# Nanobody mutations at the interface with an EAL domain-containing protein

The target was an EAL domain-containing protein from Roseobacteraceae.

Target sequence: MEGYELLHENSYDYCLCNTLRVEVSQAEEALGAILYAISRNPSGFKVVVEPNIYLAKISERPQEGLPLFRIFFRLHEEKKRVDLLYVDHG

Starting nanobody, numbered sequentially along the chain: QVQLQESGGGLVQPGGSLRLSCAASGDTSKLYVEGWYRQSPGKQRELVATILGNEYKLHVYSVKGRFTISRENAKNAWYLQMNSLKPEDTGVYYCHAIDSDDNDSWGQGTQVTVSS

Here is the predicted structure of the unmutated complex.
Amino acid sequence: MEGYELLHENSYDYCLCNTLRVEVSQAEEALGAILYAISRNPSGFKVVVEPNIYLAKISERPQEGLPLFRIFFRLHEEKKRVDLLYVDHG
Amino acid sequence: QVQLQESGGGLVQPGGSLRLSCAASGDTSKLYVEGWYRQSPGKQRELVATILGNEYKLHVYSVKGRFTISRENAKNAWYLQMNSLKPEDTGVYYCHAIDSDDNDSWGQGTQVTVSS
Repeated sequence: MEGYELLHENSYDYCLCNTLRVEVSQAEEALGAILYAISRNPSGFKVVVEPNIYLAKISERPQEGLPLFRIFFRLHEEKKRVDLLYVDHG
Repeated sequence: QVQLQESGGGLVQPGGSLRLSCAASGDTSKLYVEGWYRQSPGKQRELVATILGNEYKLHVYSVKGRFTISRENAKNAWYLQMNSLKPEDTGVYYCHAIDSDDNDSWGQGTQVTVSS
């Protein structure tokens, strides 16, 4: 099986719906791209909490109304799994 | 630059409690990860608890239910409330932060000793 399984914690889904400045549908394209990148090479992102919590950033796109997003995730390398823990915006 | 200073360590009996404090100075408005690590003699520094994005709290399994990380928004400080302490909690506790430029900052450490 190629890639990593992405699991969504409730805190991640809650934040997408309730604290982002844009509707979830407007952010879907940018989120899809970064989630795909995470699923293919999660260890290529910055470790922010040793040993296995990482940060992925989505650069802001002001002309499209998209703020900077930060996605925090935990990598379980042995299980080929990523837990999406939390997302916020800059 | 952010400078961090721990306080609140000490000697306590098993089952006791301590509250650690981390005071941050400098450009603290840019912090987005705050945490506590500990180092026992002869071991590597390990995570105890962290706050991600100023809101999302994580605790490692061995302290879950006993330790609580918290942050005061109006002060540049975060805390570790340590209850039901065990001898294996003995070590030097370090506060940690990451700013928006991805720079890590560490405190000097405060000793926690749990001994009967």

All structures and effects on binding described here were predicted by a model, and none was measured in a laboratory.

## CDR2 by target F72 and CDR3 by target K57

The first mutant, L52->W in CDR2, came out behind the starting design in the prediction. Binder L52 had rested against target F72, and the larger tryptophan also reached target V49, I53, L85 and Y86. Binder S100 gained a backbone hydrogen bond to target K57, but binder E55 lost its hydrogen bond to target Y86, and binder Y56 lost contact with target E9 and L85. The bulk may have displaced its neighbours. The starting design remained the template, the best design so far and the base for the next mutant.

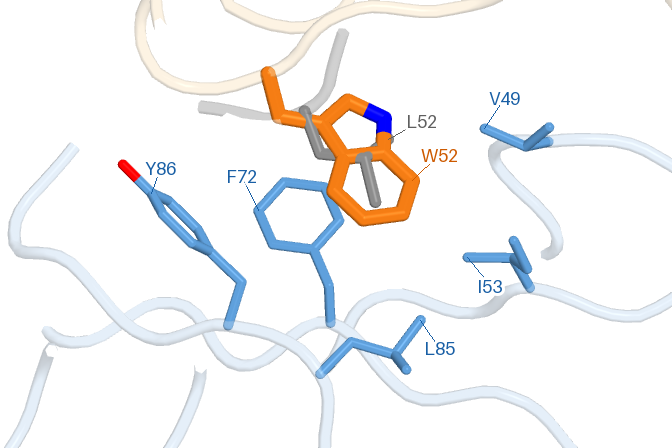
L52->W with target V49, I53, F72, L85 and Y86, showing the old side chain in gray, the new one in orange and target residues in blue. Only one of the repeated predictions is pictured each time, with dashes for its possible hydrogen bonds; the description keeps to bonds found in a majority of the models.

S100->Y in CDR3 also fell behind in the prediction. The serine had grazed target K57, and the tyrosine only brushed target R70, so the large ring apparently found little surface to cover.

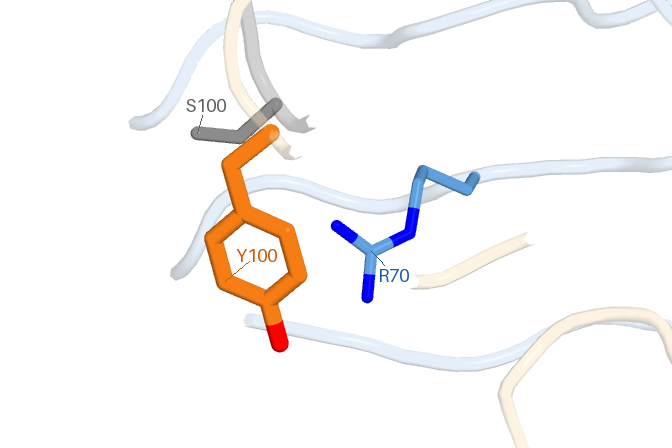
S100->Y beside target R70.

With L52->R, the prediction put the mutant far behind. No reliable binding pose emerged, so the arginine's contacts were unknown. A long, charged side chain probably suited the nonpolar surface around target F72 poorly.

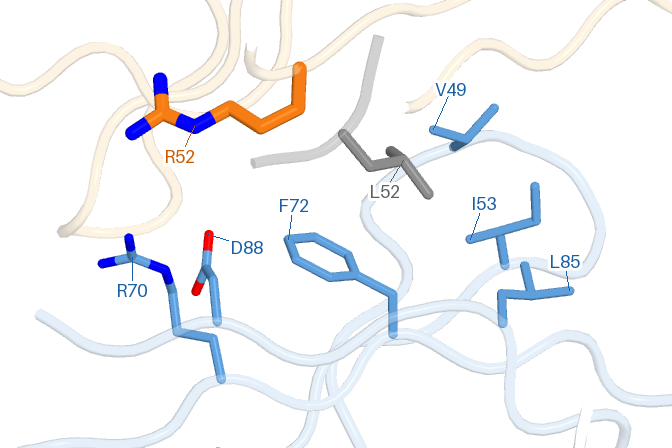
L52->R overlaid on the template's pose, near target V49, R70, F72 and D88.

L52->D likewise came out far behind, and the model could not place it with confidence. With both charges faring badly, the likely cost was burying a charge where leucine had met the ring of target F72.

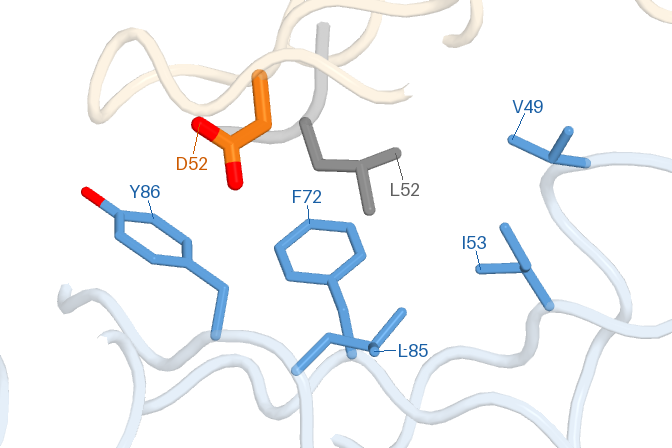
L52->D overlaid on the template's pose, near target V49, I53, F72 and Y86.

## The loops facing target Y86 and K46

E55->D in CDR2 came out ahead in the prediction and became the template. Aspartate, one carbon shorter, kept the hydrogen bond to target Y86. Next door, binder N54 gained hydrogen bonds to target R70 and D88, including a backbone bond to the latter. The shorter side chain may have let the loop settle closer to that charged pair.

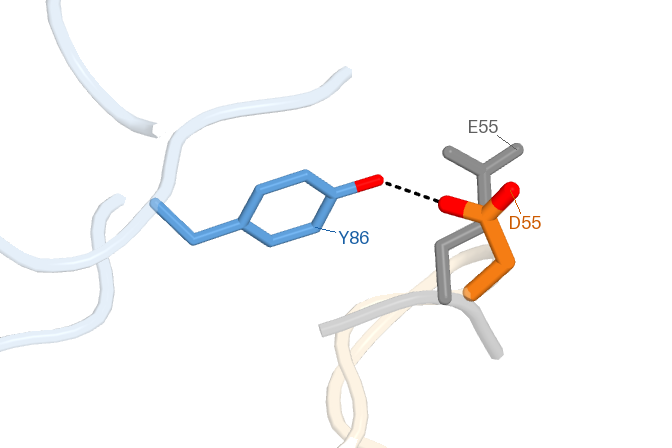
E55->D beside target Y86.

I98->Y in CDR3 finished behind the new template in the prediction. Like isoleucine, the tyrosine lay against target K46 and V48. Elsewhere, target K46 lost a backbone hydrogen bond with binder D102 and a salt bridge with binder D104, and binder D55 lost its bond to target Y86. Here the ring seemed to disturb polar contacts without adding any.

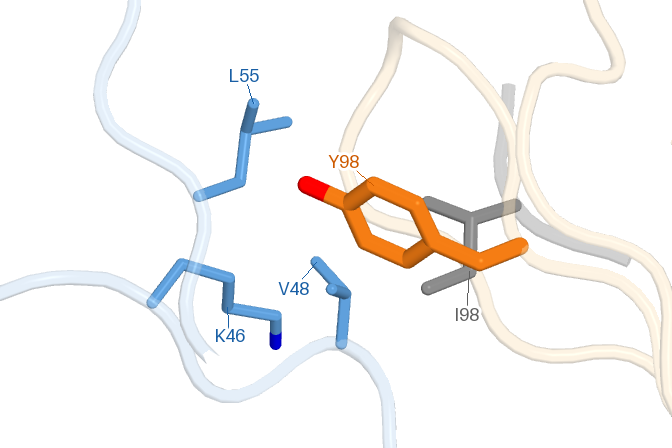
I98->Y with target K46, V48 and L55.

The triple mutant G53->R, L58->K and I98->K came out far behind, with no dependable predicted pose. Binder G53 had sat lightly against target R70, F72, Y86 and D88, binder L58 had skimmed target I53 and R74, and binder I98 had covered target K46 and V48. Each new positive charge thus replaced a residue near a basic target side chain. Repulsion was plausible, but no single mutation could be blamed.

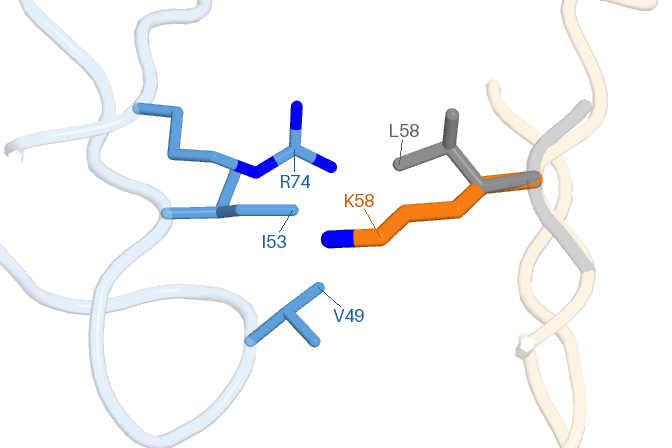
L58->K overlaid on the template's pose, near target V49, I53 and R74.

L58->I came out about level in the prediction and was not kept. Isoleucine made the same glancing contact with target I53 and R74, and binder D55 now bonded to target Y86 through its backbone. The two similarly sized hydrophobic side chains appeared interchangeable.

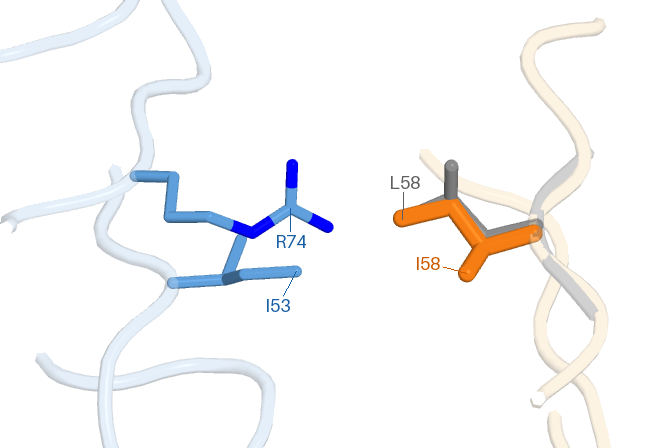
L58->I beside target I53 and R74.

## The surface around target R70, Y86 and D88

Together, N54->K, D55->S and S100->D landed behind in the prediction. The lysine held no stable contact where asparagine had bonded to target R70 and D88, and the serine leaned on target Y86 without a hydrogen bond. Binder D100 kept the backbone bond to target K57 and added a salt bridge to target R70, while binder I98 and D102 each lost a contact with target K46. One new salt bridge apparently could not offset those losses.

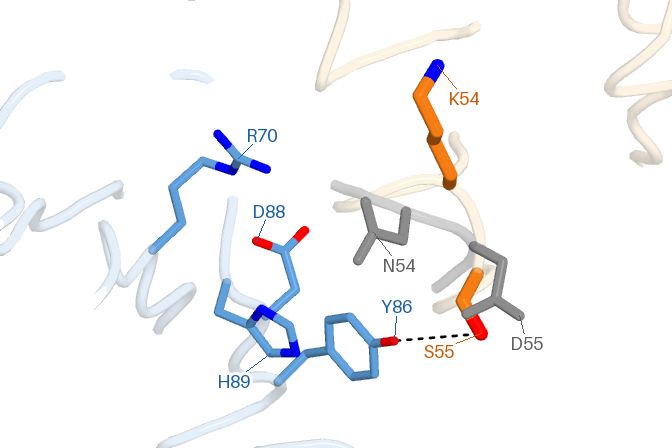
N54->K and D55->S with target R70, Y86, D88 and H89.

The prediction left Y56->F, I98->K and D102->E roughly even with the template, which stayed in place. Binder F56 preserved the packing against target S11, L85 and Y86, suggesting that the ring mattered more than the hydroxyl. Binder K98 retained target V48 but left target K46. Binder E102 still touched target K46 but lost the backbone bond to it and the salt bridge to target K57. The bridge from binder D104 to target K46 also disappeared, so these CDR3 charge pairs looked dispensable in this combination.

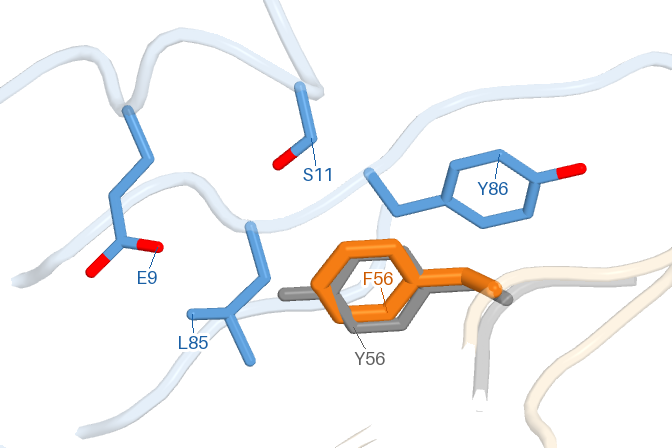
Y56->F with target E9, S11, L85 and Y86.

Combining T50->D, G53->S and D55->G put the mutant far behind in the prediction, without a trustworthy pose. In the template, binder T50 had rested on target V49, binder G53 had lain close to target F72, and binder D55 had bonded to target Y86. A charge beside valine, crowding at binder position 53 or a looser loop could each have contributed.

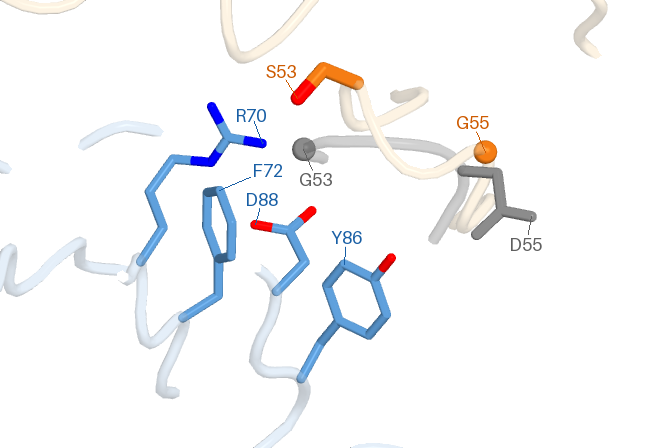
G53->S and D55->G overlaid on the template's pose, near target R70, F72, Y86 and D88.

The mutant carrying S29->D, Y32->F and N54->G also came out far behind in the prediction. Binder position 29 made no lasting contact in either form, and binder F32 kept the tyrosine's contacts with target L55, R70 and F72. Glycine gave up the hydrogen bonds to target R70 and D88, and CDR3 lost contacts with target K46. Binder V33, Y37 and L58 gained contacts with target F72, E50 and I53, respectively. Losing binder N54 seemed the likeliest cause, although it was not tested alone.

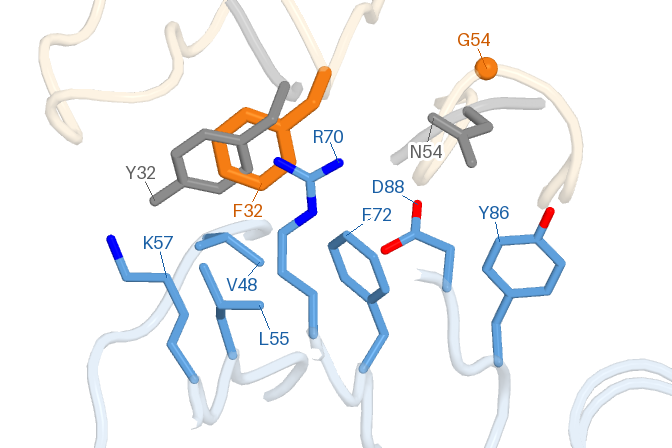
Y32->F and N54->G with target L55, R70, F72 and D88.

G53->M, D55->S and Y56->M together trailed far behind in the prediction. Binder M53 pressed against target R70, F72, Y86 and D88, which glycine had only grazed, while binder N54 lost its hydrogen bonds to target R70 and D88. Binder S55 still bonded to target Y86, and binder M56 kept target L85 and Y86 but lost target S11. Although binder V33 and Y37 gained contacts, the methionine at 53 may have crowded out a more valuable polar network.

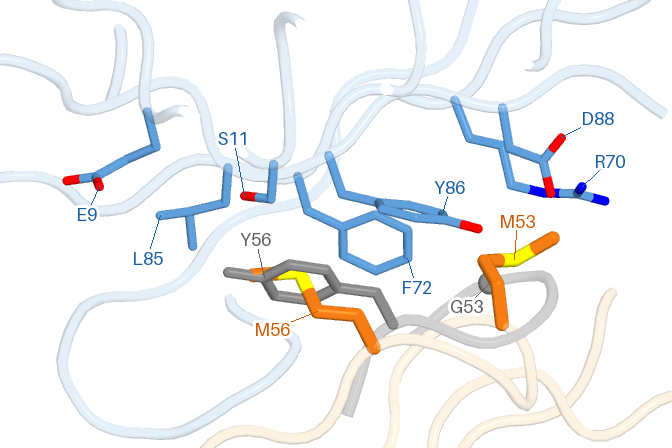
Y56->M and G53->M with target S11, R70, F72, L85, Y86 and D88.

## The CDR2 edge by target I53 and R74

L58->S came out far behind in the prediction. Serine lost the leucine's light touch on target I53 and R74, and the bond between binder D55 and target Y86 vanished. These small changes did not explain so large a drop. Since isoleucine was tolerated, hydrophobic bulk here may have supported the loop's shape.

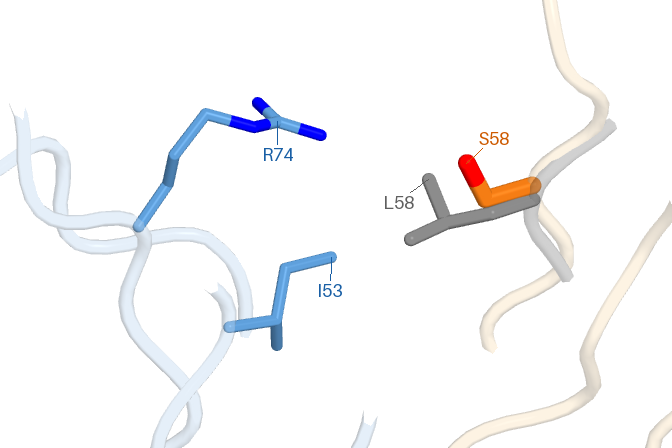
L58->S beside target I53 and R74.

## The nonpolar surface around target V48 and F72

L31->I, Y32->F and I98->Y together came out ahead in the prediction, and all three entered the template. Binder position 31 had no persistent contact before or after. Binder F32 stayed against target L55, R70 and F72, while binder Y98 kept target V48 but left target K46, which also lost its polar bonds to binder D102 and D104. In the binder's framework, Y37 gained a hydrogen bond to the backbone of target E50, and R45 formed a salt bridge with that residue.

Because I98->Y alone had fallen behind, its effect probably depended on the accompanying CDR1 mutations. The set may have shifted the nanobody toward target E50, but no one mutation could take the credit.

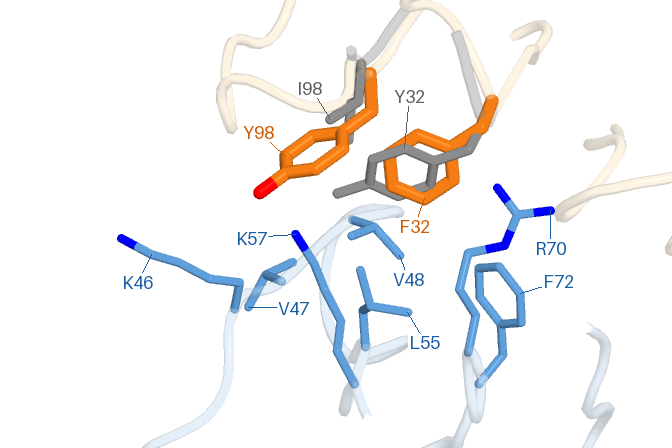
Y32->F and I98->Y with target K46, V48, L55, R70 and F72.

On this template, L52->V came out behind in the prediction. Valine still met target F72, and binder Y98 picked up target K46, so the contacts offered no clear explanation. The shorter, branched side chain may have filled the space less well.

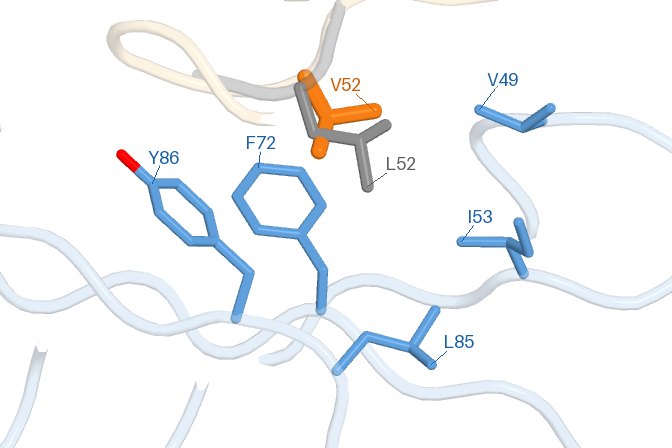
L52->V with target V49, I53, F72, L85 and Y86.

L52->G fell far behind in the prediction, and no convincing pose was found. Glycine removed the side chain that had met target F72, probably leaving a gap and a more flexible loop.

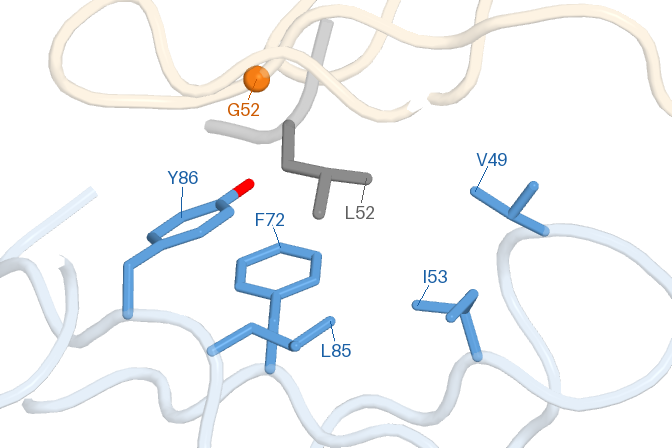
L52->G overlaid on the template's pose, near target V49, I53, F72 and Y86.

## The interface as a whole

The best design carried L31->I, Y32->F, E55->D and I98->Y. It came out far ahead of the start in the prediction, with moderate confidence in the modelled interface.

Final sequence: QVQLQESGGGLVQPGGSLRLSCAASGDTSKIFVEGWYRQSPGKQRELVATILGNDYKLHVYSVKGRFTISRENAKNAWYLQMNSLKPEDTGVYYCHAYDSDDNDSWGQGTQVTVSS

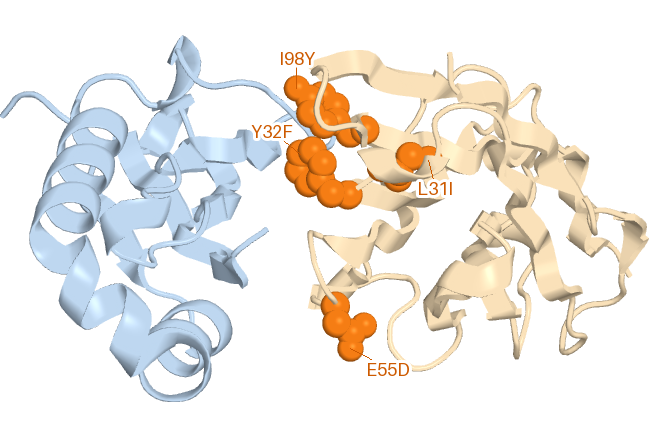
The final complex, with the target in pale blue, the binder in pale orange and side chains that differ from the start as orange spheres.

The predictions favored a binder that covered the target's nonpolar strand residues with closely fitting side chains. Binder F32 and L52 met target F72, binder L47 and T50 met target V49, and binder V33 and Y98 met target V48. Leucine at 52 beat every larger, smaller or charged replacement tried. Binder position 58 suited leucine or isoleucine but not serine, and position 56 appeared to accept either tyrosine or phenylalanine against target L85 and Y86. Binder I31, F32 and Y98 were favored only as a set.

Among polar contacts, the predictions favored aspartate over glutamate at binder position 55, with binder N54 bonded to target R70 and D88. Every mutant that replaced binder G53 or N54 came out behind, though always alongside other mutations, so both looked best left alone. Binder Y37 and R45 held target E50 in the best design, whereas the CDR3 salt bridges appeared expendable. Overall, the predictions disfavored charge against the nonpolar patch and added CDR2 bulk that gained packing at the expense of the loop's hydrogen bonds.